The target is a DUF5071 domain-containing protein from Eubacteriales.

Target sequence: MDKDLYIPKSKYDFETVERIRLTDPENIQDILPQIFQWIEDINWPIAPELVKILAGFDEMIIPYVIDLIQNPNGLREYSIYYFMLPLLSNKQLHLLKDELERVTNNPSFFESAEGYDKIAIKYIEKIY

Starting minibinder sequence: DDAELLDAYLAGEISPEELRERMGLAAPGVERIERRLRFYQLLLKQEEEREARGEPNAGRLTPEERAAARQRIANLERRLREHREDAAQ

Folding the sequences together gives this model.
Amino acid sequence: MDKDLYIPKSKYDFETVERIRLTDPENIQDILPQIFQWIEDINWPIAPELVKILAGFDEMIIPYVIDLIQNPNGLREYSIYYFMLPLLSNKQLHLLKDELERVTNNPSFFESAEGYDKIAIKYIEKIY
Amino acid sequence: DDAELLDAYLAGEISPEELRERMGLAAPGVERIERRLRFYQLLLKQEEEREARGEPNAGRLTPEERAAARQRIANLERRLREHREDAAQ
Repeated sequence: MDKDLYIPKSKYDFETVERIRLTDPENIQDILPQIFQWIEDINWPIAPELVKILAGFDEMIIPYVIDLIQNPNGLREYSIYYFMLPLLSNKQLHLLKDELERVTNNPSFFESAEGYDKIAIKYIEKIY
Repeated sequence: DDAELLDAYLAGEISPEELRERMGLAAPGVERIERRLRFYQLLLKQEEEREARGEPNAGRLTPEERAAARQRIANLERRLREHREDAAQ
């Protein structure tokens, strides 16, 4: 399988997004870091649809969600908090519980200023 | 004025929610990028001015946070430039 066919070539590459949607997630698991780069800017045309597709990959995406929360760059974490977290199942949110609790209880300066601690509280409450 | 607002936030006089509302950090679309870029630029400018005046750094950005703000500025500037180039097409 040529895995390069499953990495978007531009922010307009809807053809590759459709390939990602139609394939078994296990076939592209090892290139998820490269695919996740394309949700960095939610204003990119393909990014909202990719967020929906990736949210449906069950537990396999959770390590990458944690990594994006822990390594913010001013863009990608907004996509996670505002667009991906609302789409996650309770099982997926439960796997994020420790990280969401860290954000709630000990936010960084930027997490507090951006209000991510208040978002984290909401999703912790939804688990219960 | 945005500089006075940021100073009040850093002094603990206004909430993070009020800061976001008044600086428009929840703006939609590409405007959100513009507003956040201004926020980080002003944040660093205020820290530099306080340092130049010899003021204590308590409750201010650490060196690591300053570096992160600079990285965020670079990321947001590059992204904003890309969006503006697209709009000109």

All structures and outcomes here are computed predictions, and none has been measured in a laboratory.

## Design 1: Glu17Asp + Arg72Leu

In the starting binder, the first baseline, Glu17 in helix 2 grazes target Lys118, and Arg72 in helix 4 lies against target Gly74 and Phe110. Mutating both is predicted to impair binding. Asp17 forms a salt bridge with Lys118, while Leu72 keeps Phe110 but trades Gly74 for target Asn73. Losing arginine's reach and charge may outweigh the new bridge, although the two effects cannot be separated.

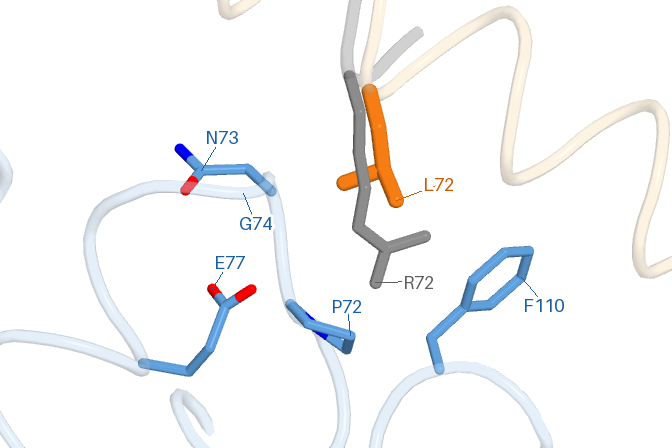
Arg72Leu near target Asn73, Gly74, Glu77 and Phe110, with the old side chain gray, the new one orange and target residues blue. The close-ups each come from a single predicted structure, whose polar contacts are dashed; a bond that most other predictions lack is treated as absent in the text.

## Design 2: Tyr9Pro + His83Arg

Binder Tyr9 in helix 1 rests on target Phe109 and Ala113, and His83 in helix 4 hydrogen-bonds to target Asp41 and contacts Asn43. The pair is predicted to be severely damaging. The binder shifts, both new residues make only glancing contacts, and its Arg20 loses hydrogen bonds to the target backbone. Proline may distort the helix, and arginine may be too long to replace histidine beside Asp41.

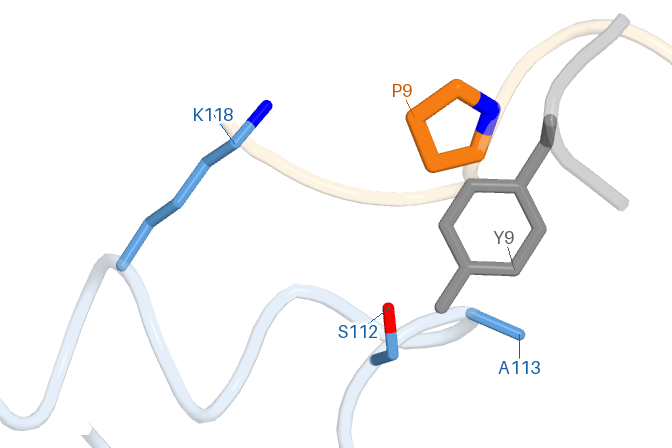
Tyr9Pro near target Ser112, Ala113 and Lys118, with the old binder superimposed on the new pose.

## Design 3: Leu61Phe + Asp86Gly

Leu61, in a binder loop, contacts target Phe109. Asp86 in helix 4 forms a salt bridge with target Lys11 and a hydrogen bond with target Tyr12. These mutations are expected to reduce affinity sharply. The binder cannot be placed reliably, so no new contacts can be read. Glycine cannot make aspartate's side-chain bonds and phenylalanine might crowd Phe109, but either explanation is conjecture.

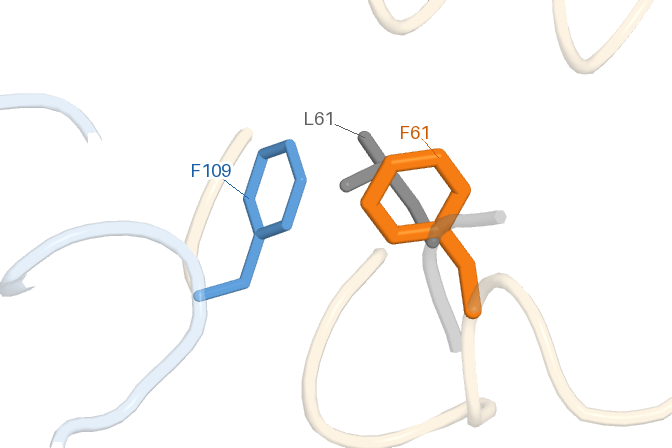
Leu61Phe, shown with target Phe109.

## Design 4: Tyr9Leu + Arg20His

Binder Tyr9 covers target Phe109 and Ala113. Arg20 in helix 2 hydrogen-bonds to the backbone of target Ser112 and Ala113 and lies along Ala113, Glu114 and Gly115. Replacing both is predicted to impair binding. In a shifted pose, Leu9 meets target Pro86, and His20 meets target Lys52 and Leu87. The shorter side chains probably cannot hold the original patch.

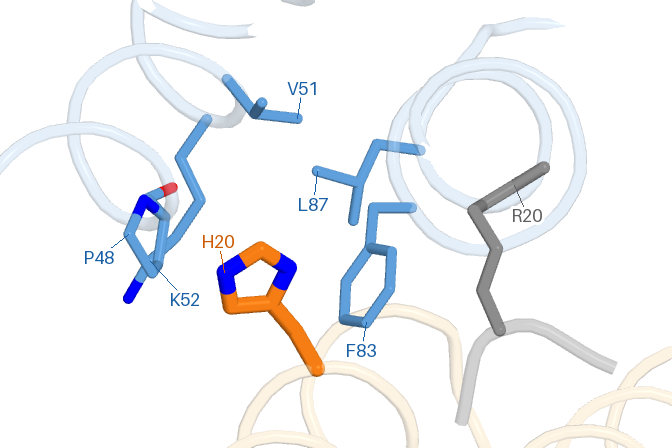
Arg20His near target Lys52, Phe83 and Leu87, with the old binder overlaid on the new pose.

## Design 5: Glu65Asn + Ala68Gly

Both positions lie in binder helix 4, where Glu65 sits against target Phe110 and Ala68 only brushes it. Together the mutations are predicted to improve binding, and both enter the baseline. Asn65 contacts target Phe109 as well as Phe110, while Gly68 stays peripheral. A neutral amide may suit this aromatic surface better than a carboxylate, though a contribution from glycine cannot be excluded.

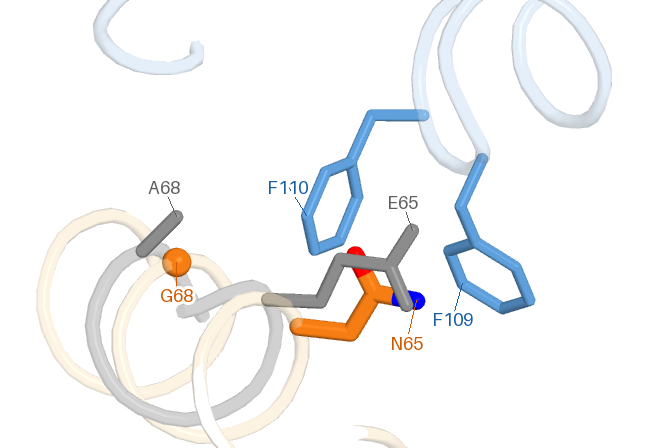
Glu65Asn + Ala68Gly beside target Phe109 and Phe110.

## Design 6: Ala26Leu

Ala26, in the loop after binder helix 2, has no persistent contact with the target. Leucine here is expected to enhance affinity and is carried forward. It just reaches target Tyr82, and binder Arg79 regains a contact with target Leu75 that was lost in design 5. Extra hydrophobic surface near the tyrosine may help, but such small changes explain the gain only in part.

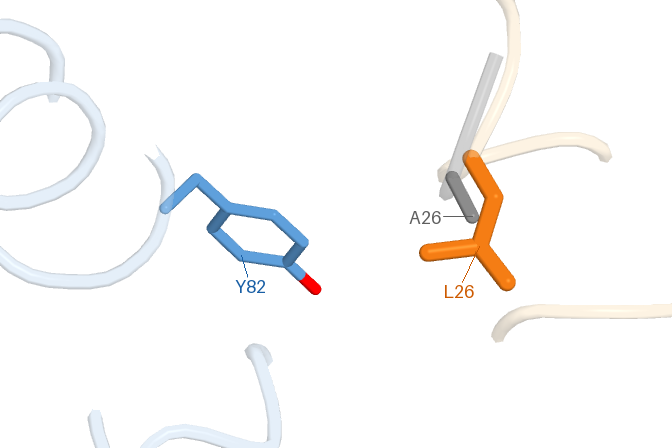
Ala26Leu beside target Tyr82.

## Design 7: Leu10Lys + Leu26Lys

Binder Leu10 in helix 1 leans on target Phe109, and the newly adopted Leu26 skims target Tyr82. Lysine at both positions is predicted to impair binding severely. The binder moves, its helix 1 leaving Phe109 for target Phe14, while Lys10 and Lys26 faintly contact target Glu18 and Phe83, respectively. A likely cause is the cost of placing charged groups against aromatic surfaces.

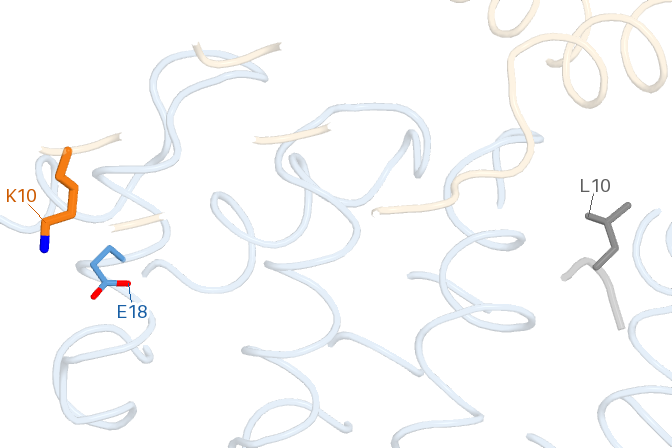
Leu10Lys near target Glu18, with the old binder aligned to the new pose.

## Design 8: Leu43Lys

Leu43 in binder helix 3 is another of the side chains surrounding target Phe109. This single mutation is predicted to be highly damaging. Lys43 finds no stable partner, the pose changes, and binder Tyr9 and Leu10 also leave Phe109. This suggests that the hydrophobic cluster around the ring anchors the binder and cannot accommodate a charge here.

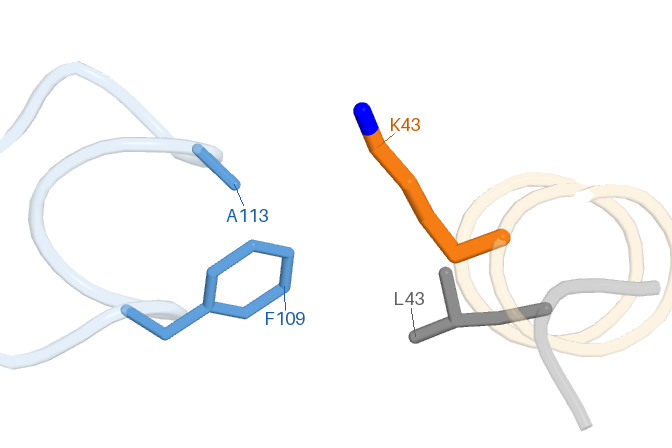
Leu43Lys, shown with target Phe109 and Ala113.

## Design 9: Leu10Val

Binder Leu10, which contacts target Phe109, becomes a smaller hydrophobic residue. Affinity is expected to fall relative to the baseline. Val10 still touches Phe109, so the contacts alone do not explain the loss. Valine may fill the space less snugly, and its branching next to the backbone is less favorable in a helix.

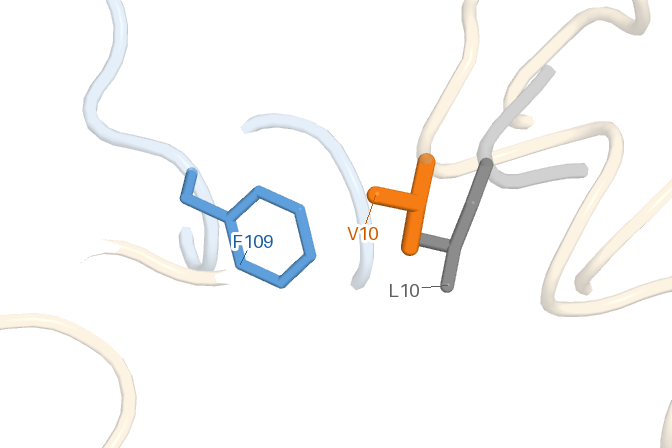
Leu10Val beside target Phe109.

## Design 10: Pro16Thr + His83Asn

Pro16 in binder helix 2 lightly touches target Ser112, while binder His83 bonds to target Asp41 and rests against Asn43. The combination is expected to reduce affinity greatly. The pose shifts, with Thr16 grazing target Ser112 and Ala113 and Asn83 keeping only a marginal contact with Asn43. Asparagine may be too short to reach Asp41, or removing proline may alter the start of helix 2.

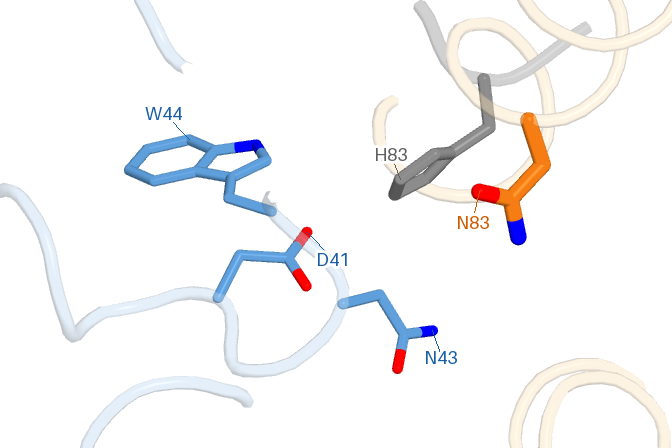
His83Asn near target Asp41, Asn43 and Trp44.

## Design 11: Ala11Asp + Arg36His

Ala11 in binder helix 1 makes no lasting target contact, whereas Arg36 in helix 3 forms a salt bridge with target Glu114. This pair is predicted to be advantageous and joins the baseline. His36 lies against Glu114 and hydrogen-bonds to it, Asp11 stays off the interface, and binder Glu17 gains a salt bridge with target Lys118. The compact histidine may fit better than arginine, although Asp11 could contribute indirectly.

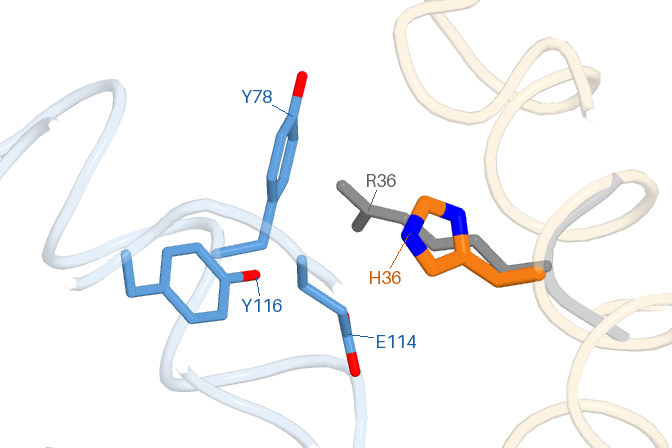
Arg36His among target Tyr78, Glu114 and Tyr116.

## Design 12: Arg20Lys + Leu26Tyr

Binder Arg20 holds the backbone of target Ser112 and Ala113, and Leu26 sits at the edge of target Tyr82. The mutations are predicted to impair binding strongly. Lys20 gives up those bonds for a hydrogen bond to Tyr82, plus a salt bridge and a backbone hydrogen bond with target Glu114. Tyr26 still only skims Tyr82, and the bridge from binder Glu17 disappears. Lysine's new bonds may be a poor substitute for those of arginine's broad guanidinium group, though Tyr26 could share the blame.

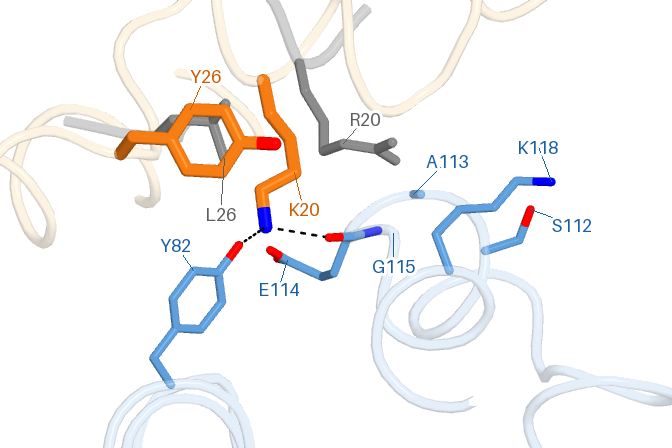
Arg20Lys + Leu26Tyr near target Tyr82, Ser112, Ala113 and Glu114.

## Design 13: Glu17Tyr

In the baseline, binder Glu17 pairs its charge with target Lys118. Tyrosine in its place is predicted to be damaging. The ring makes no sustained target contact, and binder Arg20 loses its hydrogen bond to target Ser112. The salt bridge probably helps to seat helix 2 against the target.

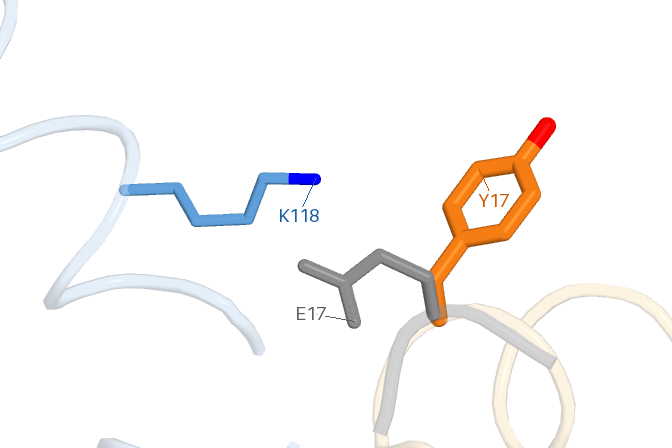
Glu17Tyr, shown with target Lys118.

## Design 14: Arg32Lys + Phe39Val

In binder helix 3, Arg32 lies against target Tyr78 and Phe39 against target Ala113. Shortening both is expected to reduce affinity. Lys32 retains Tyr78, but Val39 loses touch with the target, and binder His36 and Tyr40 no longer nestle against target Glu114. The missing ring is a plausible cause, though neither mutation is tested alone.

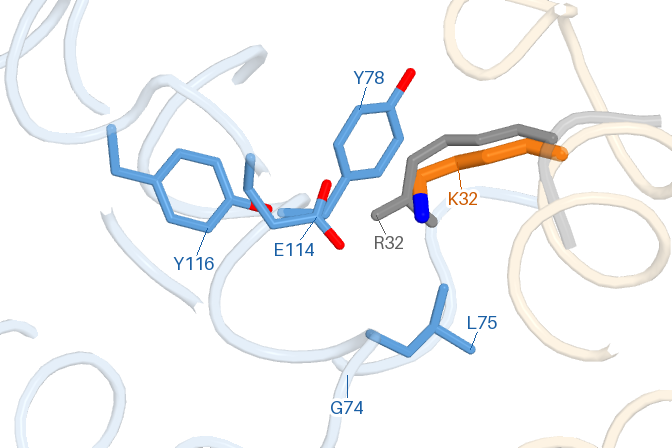
Arg32Lys near target Leu75, Tyr78 and Glu114.

## Design 15: Phe39Arg + Leu61Phe

Binder Phe39 covers target Ala113, and loop residue Leu61 adjoins target Phe109. A large loss of binding is predicted for this design. Arg39 forms a salt bridge with target Glu114 and Phe61 stays on Phe109, but the binder shifts and its Tyr9 and Leu10 leave that ring. Either the new charge or the added bulk may disrupt the hydrophobic cluster. Leu61Phe also appears in design 3, which makes it suspect without isolating it.

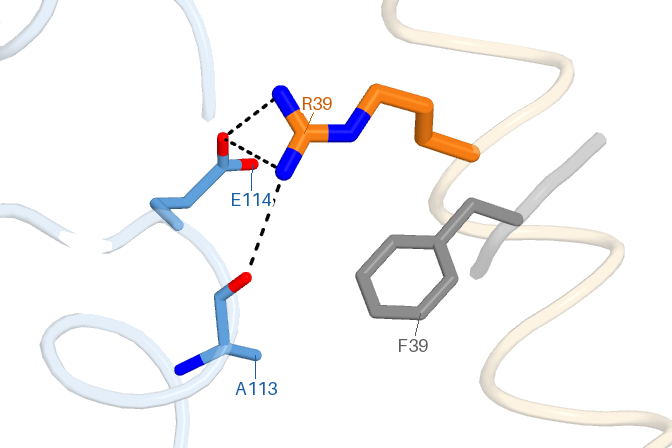
Phe39Arg near target Ala113 and Glu114.

## Design 16: Leu76Phe

Leu76 in binder helix 4 rests on the target loop at Gly74 and Leu75. Phenylalanine is predicted to be tolerated, leaving binding about unchanged, and the baseline keeps leucine. Phe76 touches the same residues, although contacts elsewhere lapse, including the salt bridge from binder Glu17. The site seems to have room for a larger hydrophobic group without rewarding it.

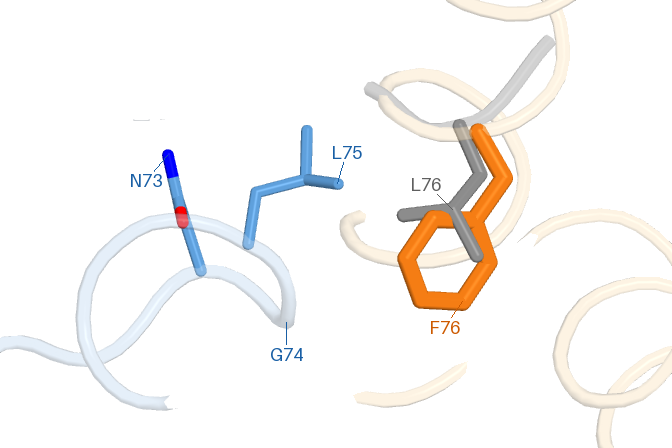
Leu76Phe beside target Asn73, Gly74 and Leu75.

## Design 17: Arg20Val

Binder Arg20, hydrogen-bonded to the backbone of target Ser112 and Ala113, is now mutated alone. Valine is expected to reduce affinity substantially. It contacts only target Glu114, and binder Glu17 loses its bridge to target Lys118. Valine's side chain cannot donate hydrogen bonds, which supports the inference that these particular backbone bonds matter. The histidine and lysine designs also lack them.

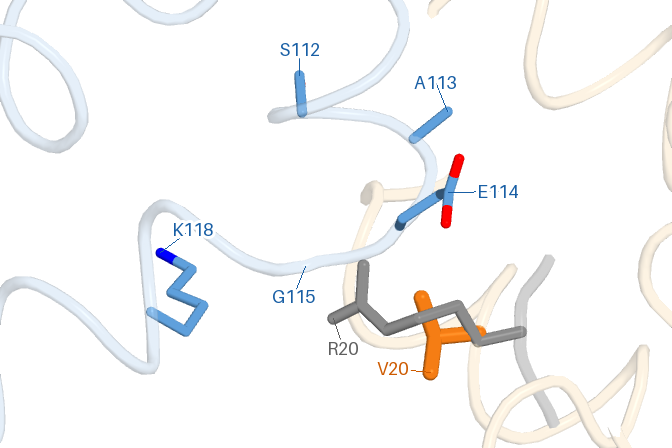
Arg20Val near target Ser112, Ala113, Glu114 and Lys118.

## Final design and target preferences

The best design is design 11, which carries Ala11Asp + Ala26Leu + Arg36His + Glu65Asn + Ala68Gly. It is predicted to bind far better than the starting minibinder, and its interface is modelled with confidence.

Final sequence: DDAELLDAYLDGEISPEELRERMGLLAPGVERIERHLRFYQLLLKQEEEREARGEPNAGRLTPENRAGARQRIANLERRLREHREDAAQ

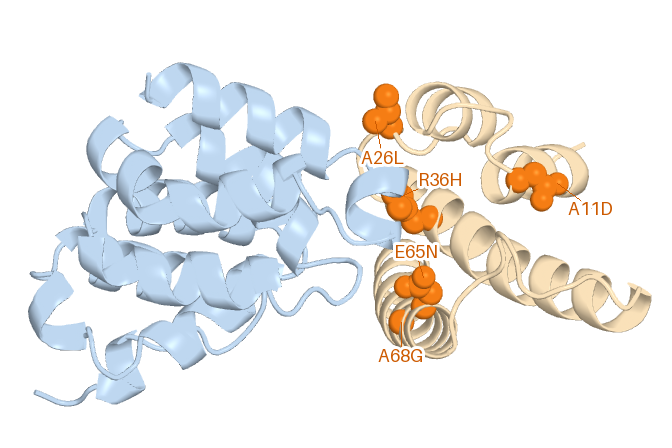
The final complex, with the target pale blue, the binder pale orange and the side chains that differ from the start as orange spheres.

The predictions favor a binder that covers target Phe109, Phe110 and Ala113 with hydrophobic and aromatic side chains, here Tyr9, Leu10, Phe39, Tyr40, Leu43 and Leu61, with neutral Asn65 alongside. Next to this patch they favor specific polar partners: arginine at binder position 20 for the backbone of target Ser112 and Ala113, an acid at 17 for target Lys118, and hydrogen-bonding His36 and Tyr40 for target Glu114. Leucine is preferred to alanine at binder position 26, near target Tyr82.

Along binder helix 4, position 76 accepts leucine or phenylalanine. Beyond it, binder Arg79, His83 and Asp86 pair with target Glu40, Asp41 and Lys11, respectively. The evidence for these polar residues is weaker, because Arg79 is never mutated and the others, like binder Arg72, change only in combination.

The clearest things to avoid, judging by single mutations, are lysine at binder position 43, valine at 10 or 20, and loss of the acid at 17. Paired mutations also argue against proline within helix 1 and positive charges at 10 or 39. A new salt bridge does not by itself improve predicted binding, particularly when the hydrophobic cluster or the backbone bonds made by binder Arg20 are lost along the way.